# Nanobody variants against a bacterial 2Fe-2S protein

The target is a 2Fe-2S iron-sulfur cluster binding domain-containing protein from Pseudomonadota, possibly just one domain of it. The site consists mostly of loops, including a cysteine-rich one, together with an acidic helix.

Target sequence: MARMTVVDRDGKEHAIDAKPGMKLMEILRELDYGVAAICGGLCSCATCHVFIDEAWVARVPKKQSDEQDLLNELPDYQPATSRLSCQVDFTEALDGLKVTIAADT

Starting nanobody (VHH): QVQLQESGGGLVQPGGSLRLSCAASGFDFGRYFMYWVRQAPEKGLEWVSTIGAKGSLTYYKDSVKGRFTVSRDNAKNTLYLQMNSLKPEDAAQYYCARLQKKRGGEAYRGQGTQVTVSS

In silico complex, binder last:
Amino acid sequence: MARMTVVDRDGKEHAIDAKPGMKLMEILRELDYGVAAICGGLCSCATCHVFIDEAWVARVPKKQSDEQDLLNELPDYQPATSRLSCQVDFTEALDGLKVTIAADT
Amino acid sequence: QVQLQESGGGLVQPGGSLRLSCAASGFDFGRYFMYWVRQAPEKGLEWVSTIGAKGSLTYYKDSVKGRFTVSRDNAKNTLYLQMNSLKPEDAAQYYCARLQKKRGGEAYRGQGTQVTVSS
């Protein structure tokens, strides 16, 4: 089990335990305050948008062009921290990761 | 006081066409991604299409690609779904949606509009 801090849309921090080896979105969609992920991880919706804490951005895989195209349309896009969580593998290397759930826009 | 109102459903023959509309009010429509979802009897909600806030990015479920076209008119606060080459499996209650959060939050959608495909 690895550990993660999730900041909800109200700014409240939640410490959770999650099993590495799945997409970050798959963990977050199970949380009551988490992401909707209505397209099921097909990089075809904005409902899994998160902000990766600045201390962690260098440790997550780089964005692909499909993800970037979708992110560019988000009014709350932050170039340094915005990711679609369906495009981020949650691995043991991300133990301690901090993410913030983006508003559904 | 977010309000969404779908219209344009009806009965069509297989191969027919329908154009759905969704009138939006109570929020800044042009700032939000909008979605079409549908629900057939005995099934949960199924994602159909996504359109970005500016209207330039569009995405479709594989089974409707090439047949359905999503569009929006931000000056009129209206979302559209053009459905061509309709099949019996497309029969469902169609909803437009602005999603806020999963579980414990509000998902904004209207009452839906029924699409029926039969002879």

Numbering runs sequentially along each chain rather than following an antibody scheme, and all substitutions are in the binder. The structures and rankings here come from computation, with nothing measured.

At the start, binder Y35, W47 and T50 meet the target loop spanning I38 to T47. Binder F33 and CDR2 face the helix bearing target L70 and E73, while CDR3 reaches toward target R9 and D32.

## 1. Y32R, T50E, R103G

Predicted binding is sharply reduced, and no reliable pose emerges. Originally, binder Y32 rests on target T105, binder R103 on target D32, and binder T50 hydrogen-bonds to the target's S44 backbone. Burying glutamate there could be costly, but the three effects cannot be separated.

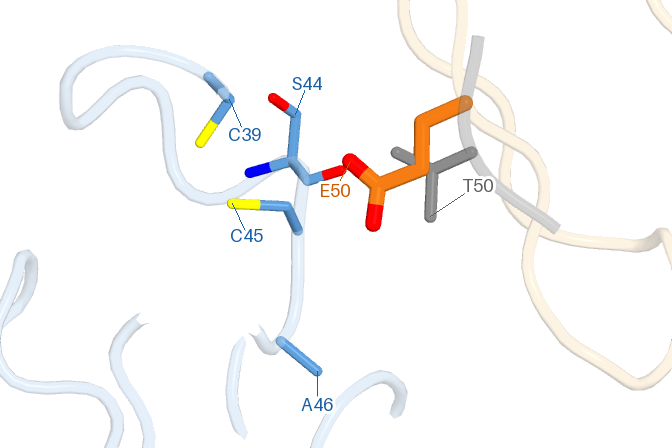
T50E near target C39, S44, C45 and A46, with the old side chain gray, the new one orange and target residues blue. Dashes in these pictures mark polar contacts in a single prediction; the text counts only contacts that most of the models share.

## 2. R31H, Y32G, T50L

This design ranks far below the start and cannot be placed with confidence. Binder R31 only grazes the target, whereas Y32G removes a packing ring from CDR1. T50L also takes away a hydroxyl, the likely partner of the target's S44 backbone.

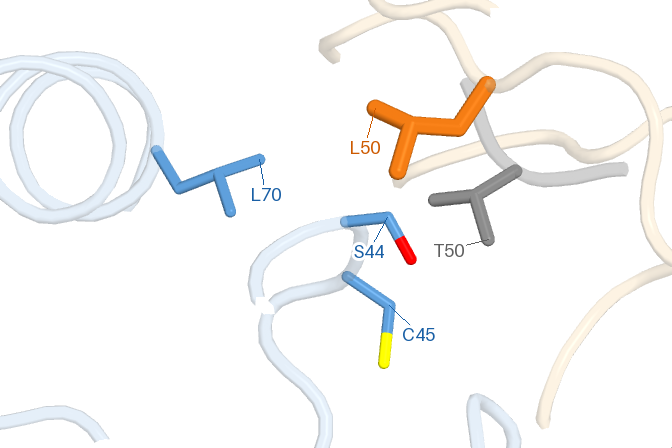
T50L beside target S44, C45 and L70.

## 3. Y32R, Y35A, R103Y

The result is a poorer predicted binder, with an uncertain pose. In the starting design, Y35 of CDR1 lies against target I38, C45 and T47 and hydrogen-bonds to the A46 backbone. Alanine lacks that reach, although the other substitutions may contribute.

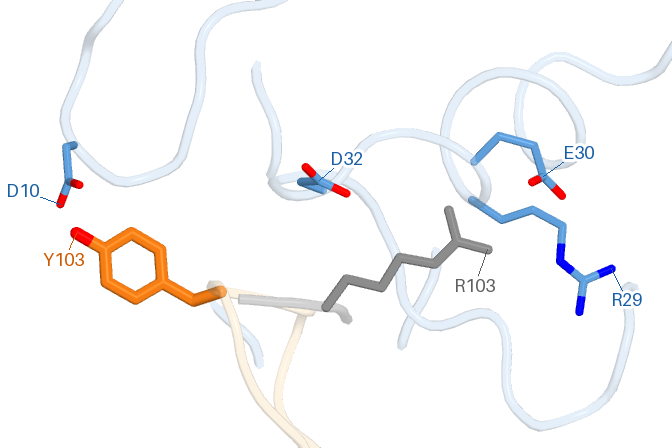
R103Y laid onto the earlier pose, with target D10, R29, E30 and D32.

## 4. Y35I, Q100A, K101Q

Together these are expected to hurt badly. No dependable complex forms, so only the old contacts guide us. Isoleucine lacks the ring and hydroxyl of binder Y35. In CDR3, Q100 only brushes target D104, while K101 leans on target R9.

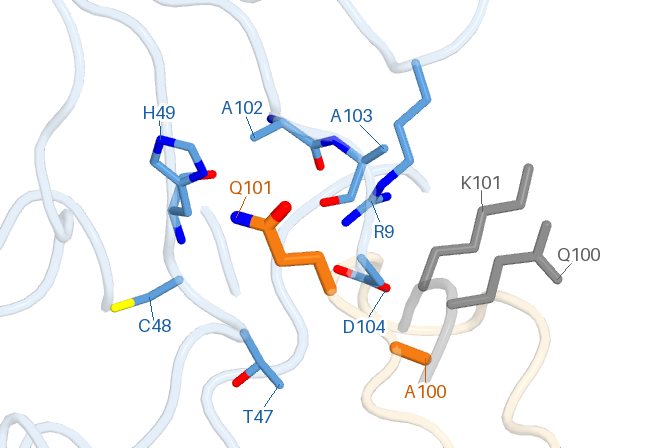
K101Q and Q100A laid onto the earlier pose, near target R9, T47, H49 and D104.

## 5. Y35T, L57Y, G104R

The design ranks much lower, and its placement is unresolved. Binder Y35 again loses its ring, and a bulkier residue replaces binder L57, which sits against target E73. Binder G104 has no stable contact to lose.

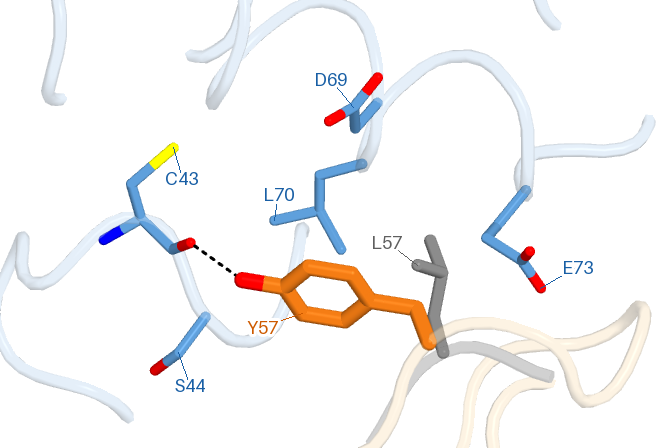
L57Y with target S44, D69, L70 and E73.

## 6. F33R, K54R, S56V

This combination is predicted to be very damaging, leaving no trustworthy pose. Binder F33 normally nestles among target A46, L70, E73 and L74, a largely nonpolar patch that probably suits arginine poorly. In CDR2, K54 hardly reaches target E73, and valine cannot reproduce the side-chain hydrogen bond from S56 to that glutamate.

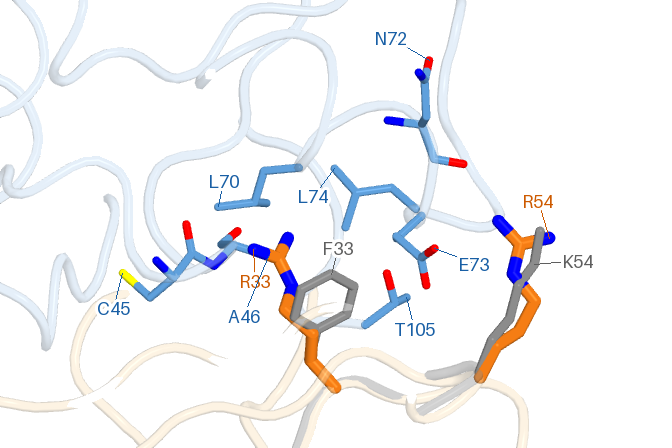
F33R and K54R laid onto the earlier pose, with target A46, L70, E73 and L74.

## 7. G52T

Predicted binding is greatly improved. Glycine at this CDR2 position scarcely meets target E73, whereas threonine packs against it. Nearby, binder T50 gains contact with target C45, and the hydrogen bond from binder Y35 moves from the target's A46 backbone to that of C45. A small side chain seems to fill a gap and settle its neighbours. G52T is carried forward in the best design so far.

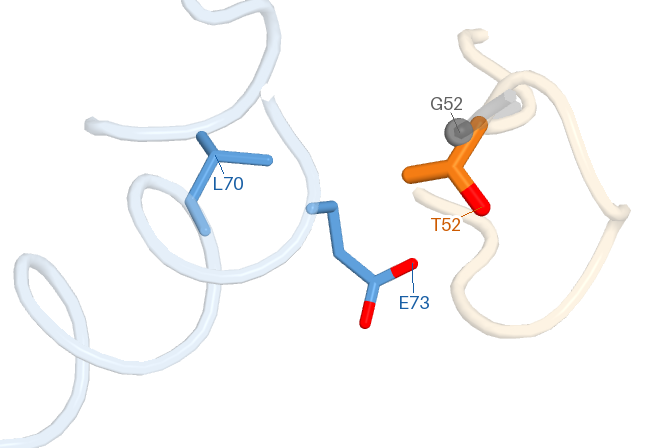
G52T beside target L70 and E73.

## 8. K101Y

Predicted binding is essentially unchanged from the G52T design. Binder K101 touches target R9 and makes a backbone hydrogen bond to target D104. Tyrosine packs against both but loses the bond, perhaps an even trade. Lysine stays.

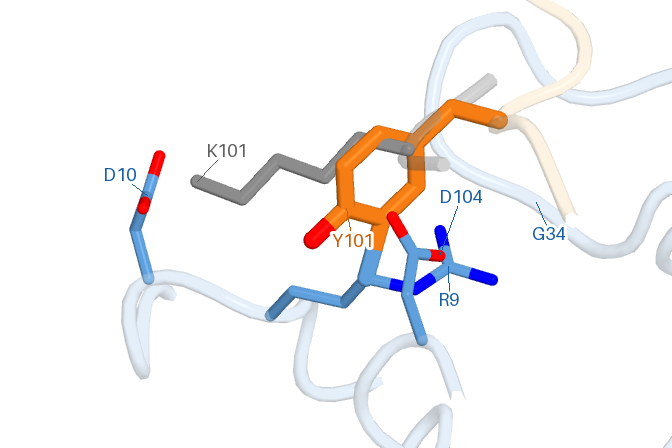
K101Y with target R9, D10, G34 and D104.

## 9. T50Q

This is a far poorer predicted binder, without a convincing pose. Binder T50 bonds to the target's S44 backbone while touching C45. Glutamine can also hydrogen-bond, so polarity alone appears insufficient: the space probably requires a short side chain.

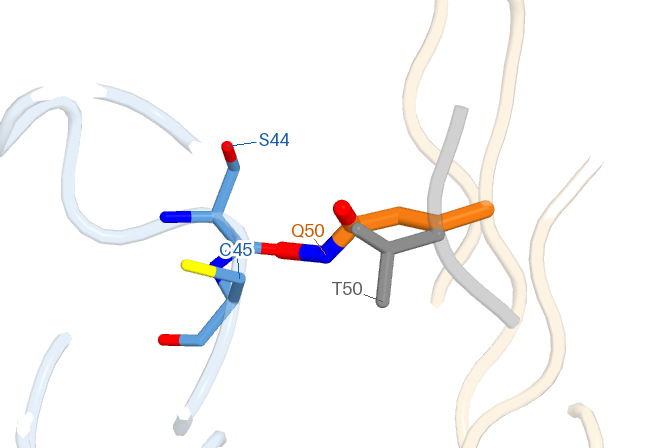
T50Q next to target S44 and C45.

## 10. F33K

The substitution is expected to hurt considerably. The phenylalanine's contacts with target A46, L70, E73, L74 and T105 disappear, and the nanobody adopts another pose, with its new lysine bonding to the backbone of target R29, E30 and L31. The original patch apparently prefers a nonpolar ring to a charge.

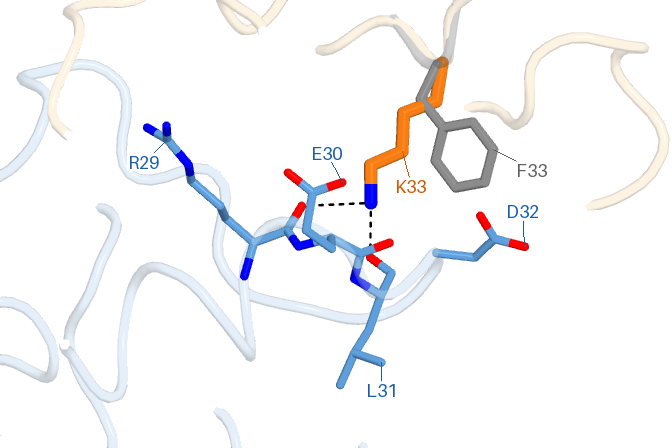
F33K with target R29, E30, L31 and D32, the old binder laid onto the new pose.

## 11. T50R, T52I, R103N

This design ranks far lower and finds no clear docking position. Arginine probably crowds the space occupied by binder T50. However, the design also alters binder T52, against target E73, and removes the arginine at 103 that now forms a salt bridge with target D10.

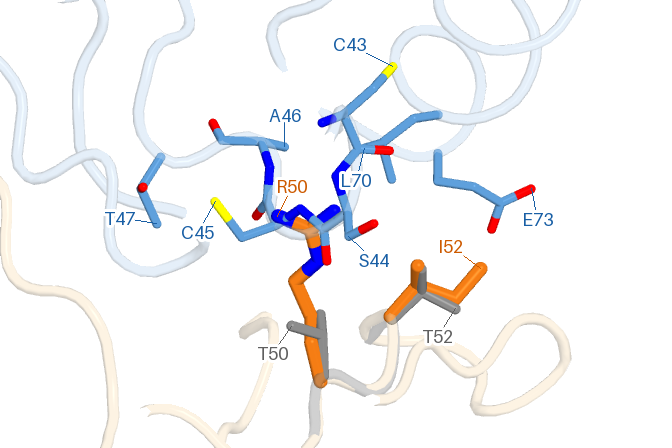
T50R and T52I laid onto the earlier pose, near target S44, C45, L70 and E73.

## 12. S56R, K102Y, A107L

The set is predicted to be advantageous. Binder R56 replaces serine's hydrogen bond to target E73 with a salt bridge and packing. In CDR3, L107 reaches the hydrophobic target I38, where alanine had no lasting contact, while Y102 loses lysine's faint contacts. Elsewhere, binder T50, L99 and K101 gain contacts with target S44, T105 and A103, respectively.

R56 and L107 are plausible contributors, though neither is tested alone. All three substitutions pass into the best design so far.

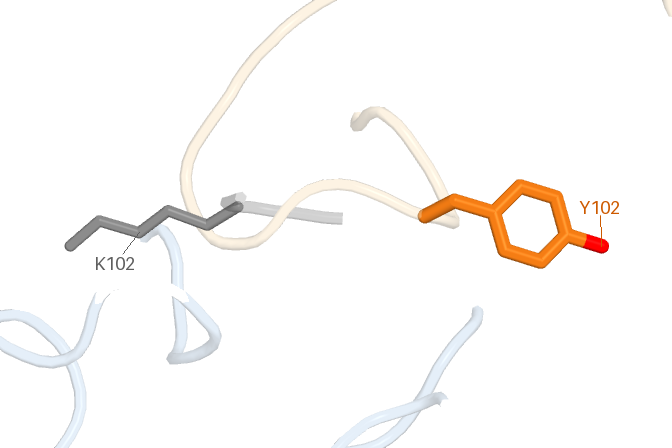
K102Y with the old binder laid onto the new pose and no target residue close enough to draw.

## 13. F33V, L57F, L107I

Predicted binding is strongly reduced, and the pose becomes unreliable. All three positions stay hydrophobic, which points to shape. Valine may be too small for the patch under binder F33, phenylalanine may fit poorly against target D69 and E73, and isoleucine branches differently beside target I38.

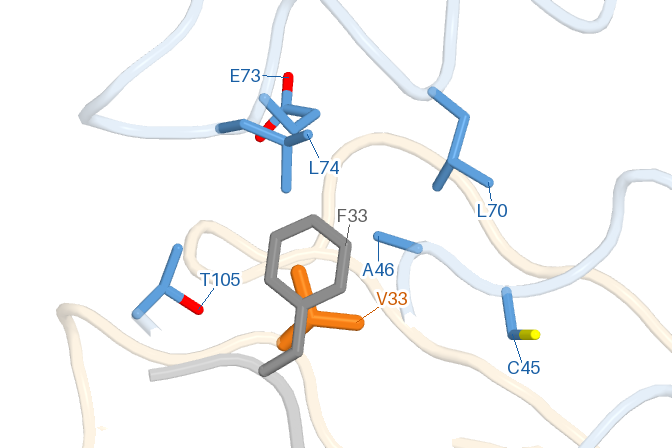
F33V among target A46, L70, E73, L74 and T105.

## 14. Y32E, A53G, Y102K

This design is a better predicted binder. The restored binder K102 lies against target D104, while E32 and G53 make no persistent contact. Binder K101 gains a salt bridge to target D76, plus packing and a backbone-to-backbone hydrogen bond with D104, and binder L99 leaves target T105.

Lysine plausibly suits this acidic corner, but indirect effects of the other two substitutions cannot be excluded. All three are carried forward.

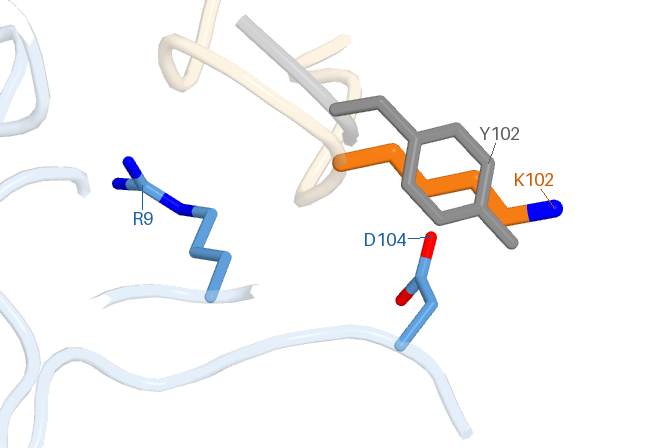
Y102K near target R9 and D104.

## 15. Y35N, G104A, L107W

The design ranks far below the best design so far, with no credible pose. Asparagine probably cannot span target I38, C45 and T47 as binder Y35 does. Tryptophan may also crowd target I38, and alanine could restrict CDR3 at a glycine that only skims the target.

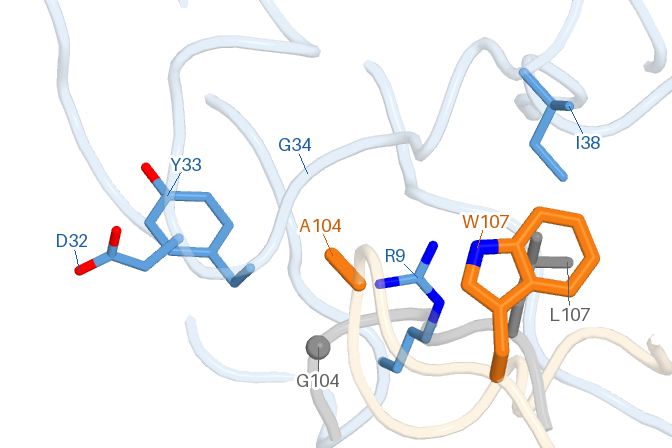
G104A and L107W with target R9, D32, G34 and I38.

## 16. Y35V

On its own, this substitution is predicted to be highly damaging. Valine loses the packing on target I38, C45 and T47 and the hydrogen bond to the C45 backbone. Binder L99 picks up target C45 and A46, but binder K101 lets go of target A103 and D104. The tyrosine thus seems to support the interface beyond its own contacts.

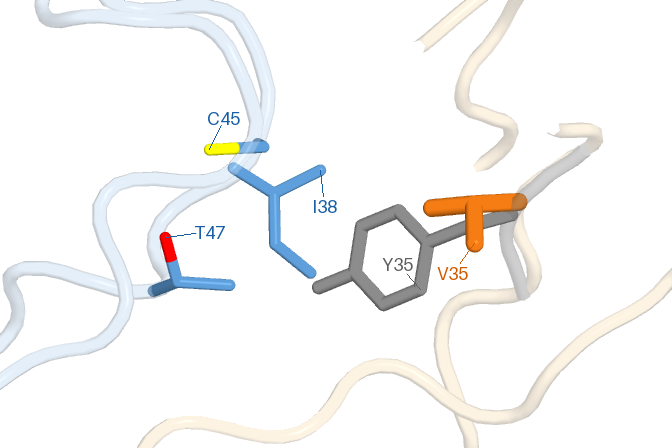
Y35V facing target I38, C45 and T47.

## 17. T50M, K101F, G104E

Predicted binding is much reduced. Binder M50 still touches target C45 but loses the bond to S44. Binder F101 rests on target R9 and T47, giving up lysine's links to D76 and D104. Binder E104 only grazes target D32, a like charge. Any of these could contribute.

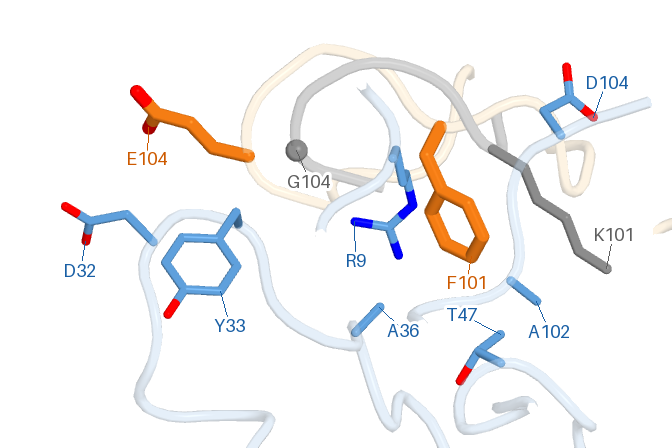
K101F and G104E near target R9, D32, T47 and D104.

## The best design and what the predictions favor

Design 14 is the best overall, ranking far above the start with a confidently predicted interface. Its net substitutions are Y32E, G52T, A53G, S56R and A107L.

Final sequence: QVQLQESGGGLVQPGGSLRLSCAASGFDFGREFMYWVRQAPEKGLEWVSTITGKGRLTYYKDSVKGRFTVSRDNAKNTLYLQMNSLKPEDAAQYYCARLQKKRGGELYRGQGTQVTVSS

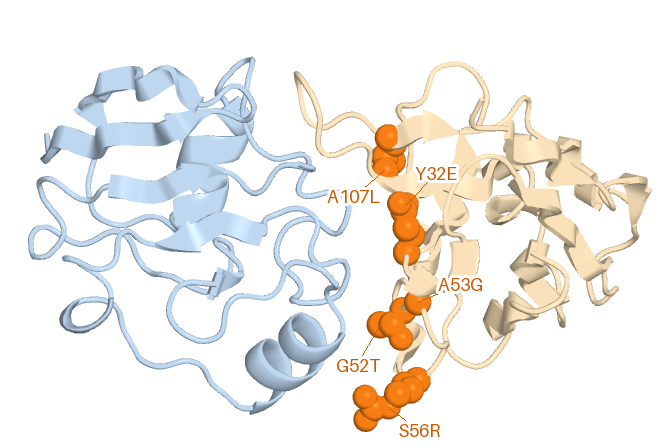
The final complex, with the target pale blue, the binder pale orange and side chains that differ from the start as orange spheres.

The predictions favor an aromatic core, with binder F33 on the patch around target L70 and L74, and binder Y35 against the cysteine-rich loop. Beside them, position 50 suits a short hydrogen-bonding residue, threonine. Single substitutions support all three preferences. Binder W47, Y59 and L99 add packing but are never varied.

Around target E73, the models prefer threonine to glycine at binder position 52, with L57 alongside. Arginine at 56, leucine at 107 against target I38, and lysine at 102 near target D104 are favored only as parts of combinations. Binder K101 pairs with target D76, although tyrosine is tolerated there in an earlier background.

The changes to avoid, on these predictions, are a charge at binder position 33, smaller nonaromatic residues at 35, and longer side chains at 50.